User: The target is a DUF1573 domain-containing protein from Bacillota, possibly a single domain of it, and the binder is a 72-residue minibinder.

Target: MEKNIETIKSDDICVNFQDSVSKTLVRHKSILDIMSKMDVYSARVNRAVAKSVTNCGCISIDAKKQQFTGESYKDLPNTLDDHLRGEICEQCKEVLDLEMGNYLFYITALCDTIGLNLNEVIKHEYERNKTLGLFNLR

Starting binder: SEEKIKQMYALIAKVEKYFGVERAKSFSYYNDLIELRDIYEADGTLTEDEMLVLGHAINEAKSAVIHYEDDN

The two are predicted to dock like this:
Amino acid sequence: MEKNIETIKSDDICVNFQDSVSKTLVRHKSILDIMSKMDVYSARVNRAVAKSVTNCGCISIDAKKQQFTGESYKDLPNTLDDHLRGEICEQCKEVLDLEMGNYLFYITALCDTIGLNLNEVIKHEYERNKTLGLFNLR
Amino acid sequence: SEEKIKQMYALIAKVEKYFGVERAKSFSYYNDLIELRDIYEADGTLTEDEMLVLGHAINEAKSAVIHYEDDN
């Protein structure tokens, strides 16, 4: 049935993910523990990138002051540098994926605890980014 | 499913080896692994919800093991 395919769109994955997090949280009832875990995994995501440079070496960082040398705003994407060299290897990607997954788990746990819906949070931010009005020009 | 059970046993052993049993008891993910191991050994299976808890505990244990191995 083609309907089964439609029910596994990206919106369903965020809903299913929050449902699974909610079922898992029976042991992490304190919002303070959730907040602490968010900090841990945020740092471990950053650490995984750093270790790709300092331990693995598959990527390197070549950073200097950004150059704003174009004639107009259209030139900015071509003149700015992400300072990243090389390509992250599969082993480092696996670590980064793991840490990002743990981070998303606790972001979602906070949503669940305070009564936000992760899917709606993502939709709202997406819509804000699409809408460039006077309220968004600050 | 059989792969997650295999990982459960392996990660329990690594966490105990790296941190010692007494310190491991302070980690919520380790306590989850131990309780799920006891359930599995008693029942021969885990429920769908118990497999979700196991999956997350495995992910946290992997992170802790990687962190330890990077530093040692």

What is the site like?

Expert: It is mostly helical. Target Y41, F105 and Y106 supply aromatic surface, V95 and L98 form a nonpolar patch, and K37, R44, R47 and K51 carry positive charge. The binder lays its fourth helix across them. Every structure and binding effect here is computed, not measured.

User: Trial 1 is E60Y+D70S. Binder E60 forms a salt bridge with target K37 and hydrogen bonds with Y41 and Y106, while D70 pairs with target R47 and touches K51. How does the variant fare against the starting design?

Expert: It is predicted to fare far worse, with no reliable placement on the target. Losing both acids beside basic residues is a likely cause. The start remains the incumbent, the best design so far.

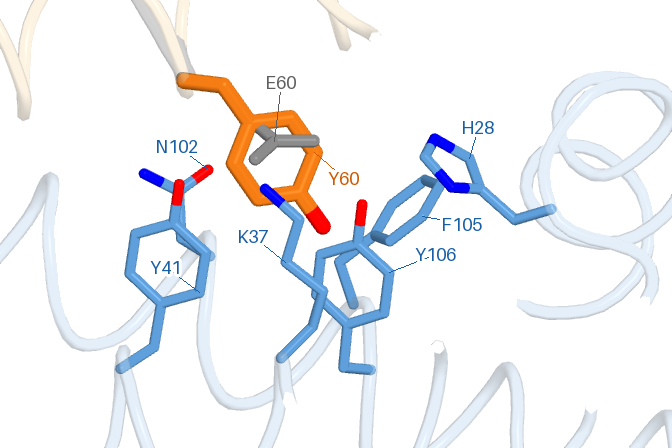
E60Y overlaid on the earlier pose near target K37, Y41 and Y106, with the old side chain gray, the new one orange and target residues blue. These views use one predicted model apiece and draw its polar contacts as dashes; the description keeps to bonds found in a majority of the models.

User: Trial 2 is S63A+I66E+D70E. Binder S63 hydrogen-bonds to target R44 and E99, I66 rests against target V95, and D70 pairs with target R47. Does it outperform the incumbent?

Expert: No, it is predicted to underperform badly, and its position is uncertain. Alanine lacks serine's hydroxyl, and glutamate puts charge against nonpolar surface; either could hurt.

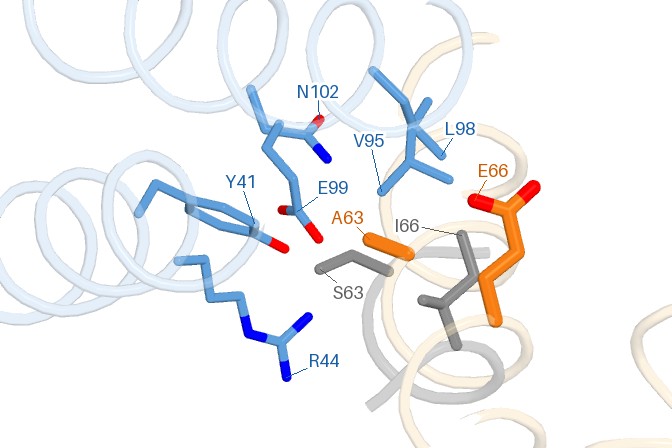
S63A and I66E near target R44, V95 and E99.

User: Trial 3 is D32P+D71Y. Binder D32 has no lasting target contact, and D71 forms a salt bridge with target R47. Is this a gain of binding?

Expert: No, a large loss is predicted. Binder Y71 lies against target R47 without the charge pairing, and binder L52 loses touch with target K23. Proline may also disrupt the binder's third helix.

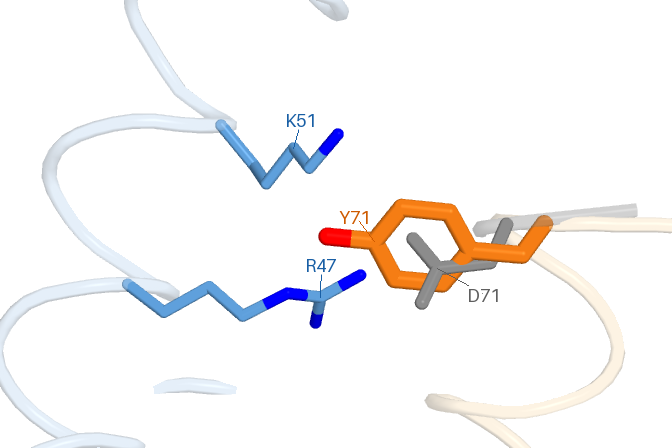
D71Y beside target R47 and K51.

User: Trial 4 is V53H+H56Y+I66F. Binder V53 touches target T24, and I66 touches target V95. Binder H56 sits against target T24, F105 and Y106, hydrogen-bonding to the last. How does it compare?

Expert: It fares far worse in the prediction, which finds no dependable binding arrangement. All three side chains grow, so crowding is plausible.

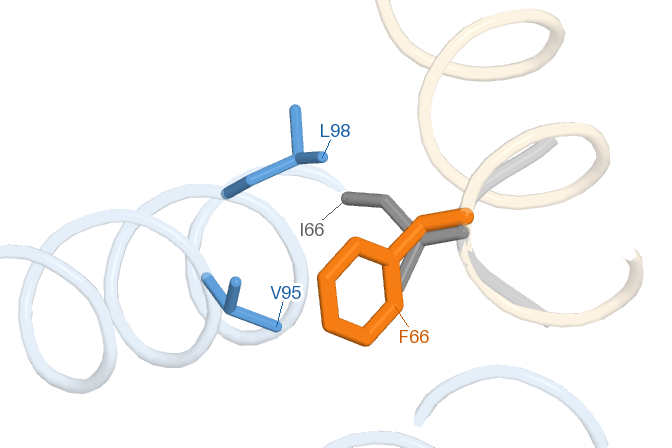
I66F overlaid on the earlier pose near target V95 and L98.

User: Trial 5 is D49E+H56Y+N59L. Binder D49 grazes target K23, and H56 meets target T24, F105 and Y106. Binder N59 touches target L98 and has a backbone hydrogen bond to N102. Is it correct that this beats the incumbent?

Expert: No, modelled binding is far poorer, with no settled pose. H56Y appears in this loss and the previous one, suggesting tyrosine fits badly, though neither isolates it.

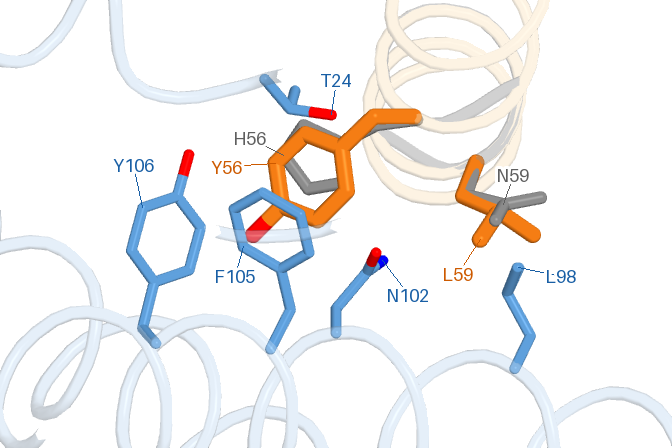
H56Y and N59L overlaid on the earlier pose near target L98, F105 and Y106.

User: Trial 6 is E60V+K62A. Binder E60 engages target K37, Y41 and Y106, and K62 leans on target L98. Should this count as a gain?

Expert: No, it is expected to lose heavily, and its contacts cannot be assigned. Valine cannot make glutamate's polar bonds and alanine offers less packing surface, so both may contribute.

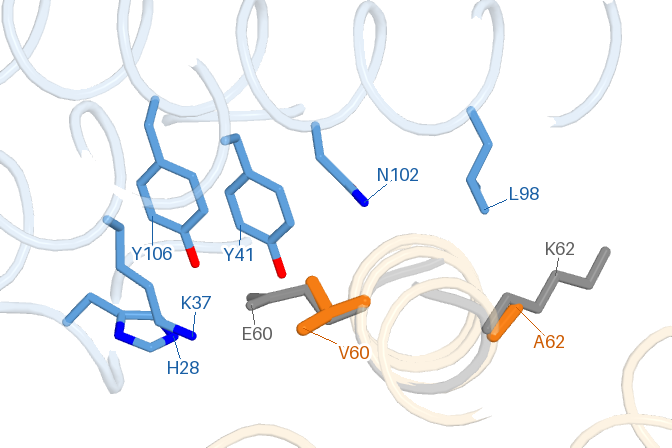
E60V+K62A overlaid on the earlier pose near target K37, Y41, L98 and Y106.

User: Trial 7 is E60Q+S63R+D70S. Binder E60 and D70 pair with target K37 and R47 respectively, and S63 bonds to target R44 and E99. How does it fare?

Expert: Far worse by prediction, with no trustworthy complex. Removing two acids and adding a bulky cation probably suits this basic surface poorly.

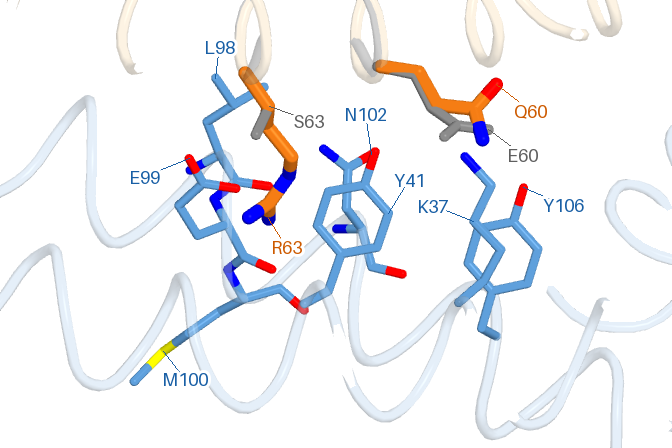
S63R and E60Q overlaid on the earlier pose near target K37, Y41 and E99.

User: Trial 8 is V21I+H67E. Binder V21 makes no consistent target contact, while H67 lies against target R44 and R47 and hydrogen-bonds to R47. Does it outperform the incumbent?

Expert: No, predicted performance is on par, so neither change is kept. Binder I21 still has no steady partner, and E67 forms salt bridges with both target arginines. Their benefit may be offset by the cost of stripping water from the charges.

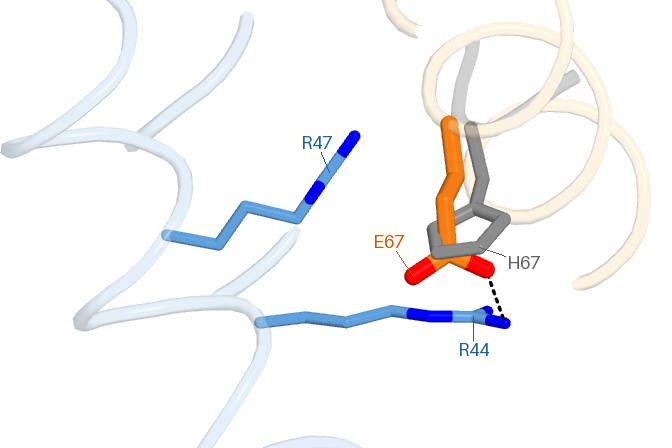
H67E beside target R44 and R47.

User: Trial 9 is D32K+E35Y+I66V. Binder D32 and E35, in the third helix, have no regular target partners, and I66 touches target V95. Does it gain binding?

Expert: No, computed binding drops sharply, leaving the pose unresolved. Valine may cover the nonpolar patch less well, and a less negative binder may be less attracted to the site, but the contacts do not settle the cause.

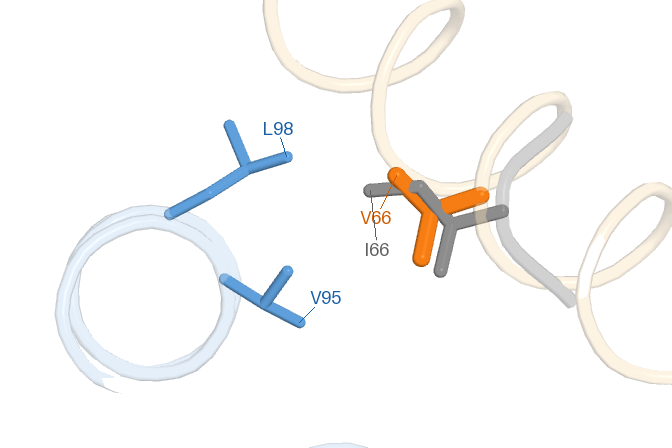
I66V beside target V95 and L98.

User: Trial 10 is N59Q+D70W. Binder N59 contacts target L98 and N102, while D70 pairs with target R47 and touches K51. How does it compare?

Expert: It is predicted to fare better and becomes the incumbent, carrying both changes forward. Binder Q59 keeps the same contacts. W70 gives up the salt bridge but spreads over target R47, A48, K51 and V95, and binder H67 gains a hydrogen bond to target E99. The broad ring plausibly helps by covering nonpolar residues and the hydrocarbon stems of basic ones, although its effect cannot be separated from that of N59Q.

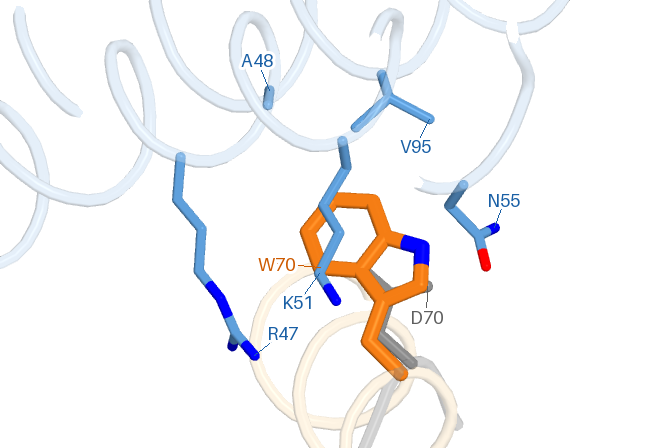
D70W among target R47, A48, K51 and V95.

User: Trial 11 is Q59Y+I66Y. Binder Q59 contacts target L98 and N102, and I66 meets target V95. Does it beat the new incumbent?

Expert: No, it is predicted to fall far short, without a credible docking position. Aromatic rings may be too bulky along this stretch, which would also fit the loss involving I66F.

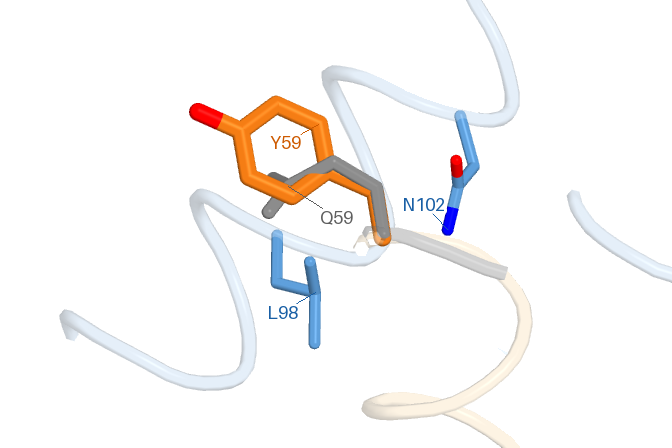
Q59Y beside target L98 and N102.

User: Trial 12 is S28A+A64D+H67N. Binder S28 and A64 only brush target K29 and R44 respectively, while H67 contacts target R44, R47 and E99. Is this a gain of binding?

Expert: No, a loss is predicted. Binder D64 pairs with target R44, and N67 touches R44 and hydrogen-bonds to target R47 and E99. Binder Y9 now meets target V26 and R27, and D49 pairs with target K23. However, A28 has no stable contact, binder L52 leaves target K23, and H56 stops packing against target Y106. Those losses may outweigh the additions.

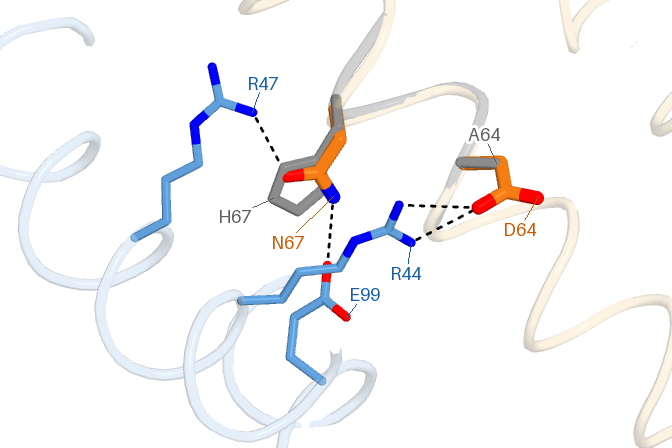
H67N and A64D near target R44, R47 and E99.

User: Trial 13 is Q59P+D71E. Binder Q59 contacts target L98 and N102, and D71 pairs with target R47. How does it fare?

Expert: Its predicted binding is far worse. Binder E71 pairs with both target R47 and K51, while P59 keeps the backbone bond to target N102 but loses L98. Proline probably strains the main binding helix, since it lacks the amide hydrogen that helical bonding needs.

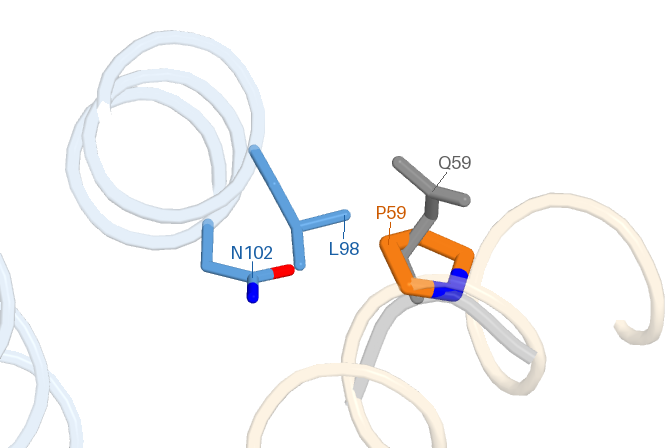
Q59P beside target L98 and N102.

User: Trial 14 is E60R+S63G+H67R. Binder E60 bonds to target K37, Y41 and Y106, S63 to target R44 and E99, and H67 to target R47 and E99. Does it outperform the incumbent?

Expert: No, it is computed to underperform by a wide margin, with no clear binding mode. The arginines likely repel the target's basic residues, and glycine may loosen the helix.

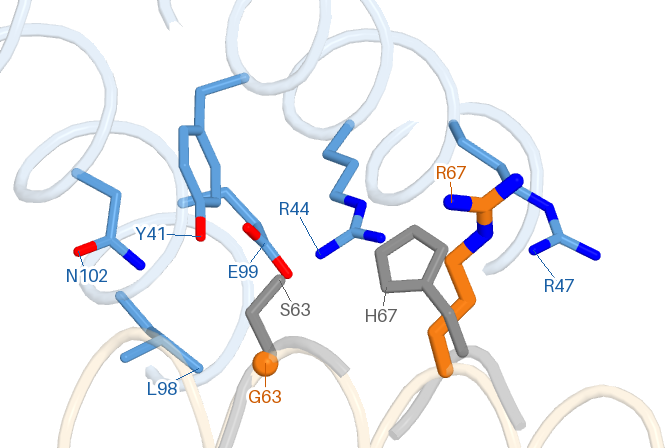
H67R and S63G overlaid on the earlier pose near target R44, R47 and E99.

User: Trial 15 is L52S+E60Y. Binder L52 rests on target S20 and K23, and E60 engages target K37, Y41 and Y106. Should it count as a gain?

Expert: No, the predicted loss is large and the placement unreliable. Serine offers less packing surface, and tyrosine cannot form the salt bridge. Every variant replacing E60 fares far worse, suggesting it is an anchor, though each includes other changes.

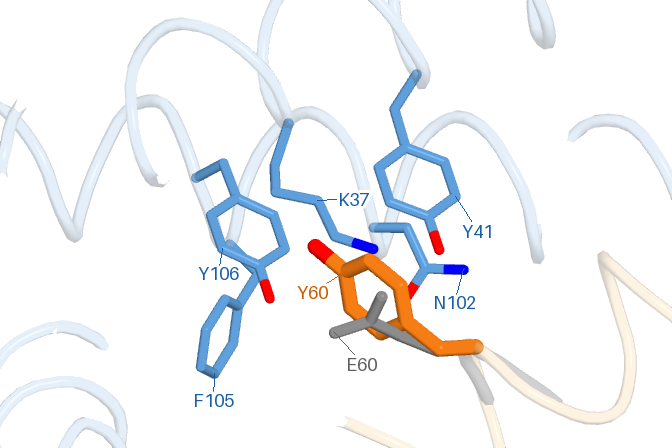
E60Y overlaid on the earlier pose near target K37, Y41 and Y106.

User: Trial 16 is Q59R+A64D+H67N. Binder Q59 contacts target L98 and N102, A64 skims target R44, and H67 meets target R44, R47 and E99. How does it compare?

Expert: It is predicted to fare better, and all three changes are kept. Binder R59 retains the old contacts and adds a salt bridge to target D97 and a hydrogen bond to that residue's backbone. D64 pairs with target R44, while N67 touches R44 and bonds to target R47 and E99. A64D+H67N also appears in the losing trial 12, so the difference may come from reaching D97, keeping binder S28, or both.

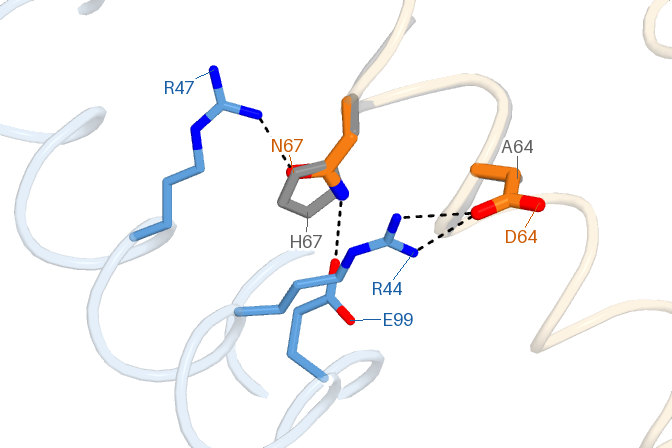
H67N and A64D beside target R44, R47 and E99.

User: Which design is best overall?

Expert: The trial 16 design, which differs from the start by N59R+A64D+H67N+D70W. It is predicted to bind better than the start, with a confidently modelled interface.

Final binder: SEEKIKQMYALIAKVEKYFGVERAKSFSYYNDLIELRDIYEADGTLTEDEMLVLGHAIREAKSDVINYEWDN

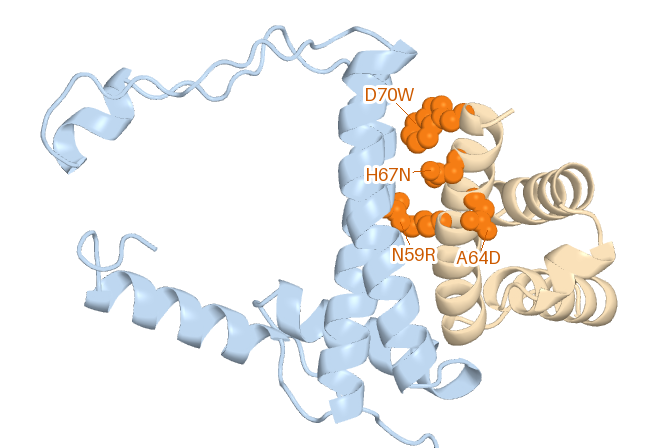
The whole final complex, with the target pale blue, the binder pale orange and side chains that differ from the start as orange spheres.

User: What does this target want from a binder?

Expert: The predictions favor a helix with a polar center: glutamate at binder position 60 for target K37, Y41 and Y106, and a small hydroxyl at 63 for target R44 and E99. Around it, they favor retaining binder L52, V53 and H56 against target K23, T24 and F105, binder K62 and I66 against target L98 and V95, and an acid at 71 for target R47.

The favored additions, supported only in combination, are a long basic side chain at 59 reaching target D97, an acid at 64 facing target R44, a hydrogen-bonding residue at 67, and a broad aromatic at 70 covering target R47, A48, K51 and V95.

The predictions argue against replacing E60, putting proline in helices, placing larger rings at 56, 59 or 66, and pointing positive charge at the target's basic residues.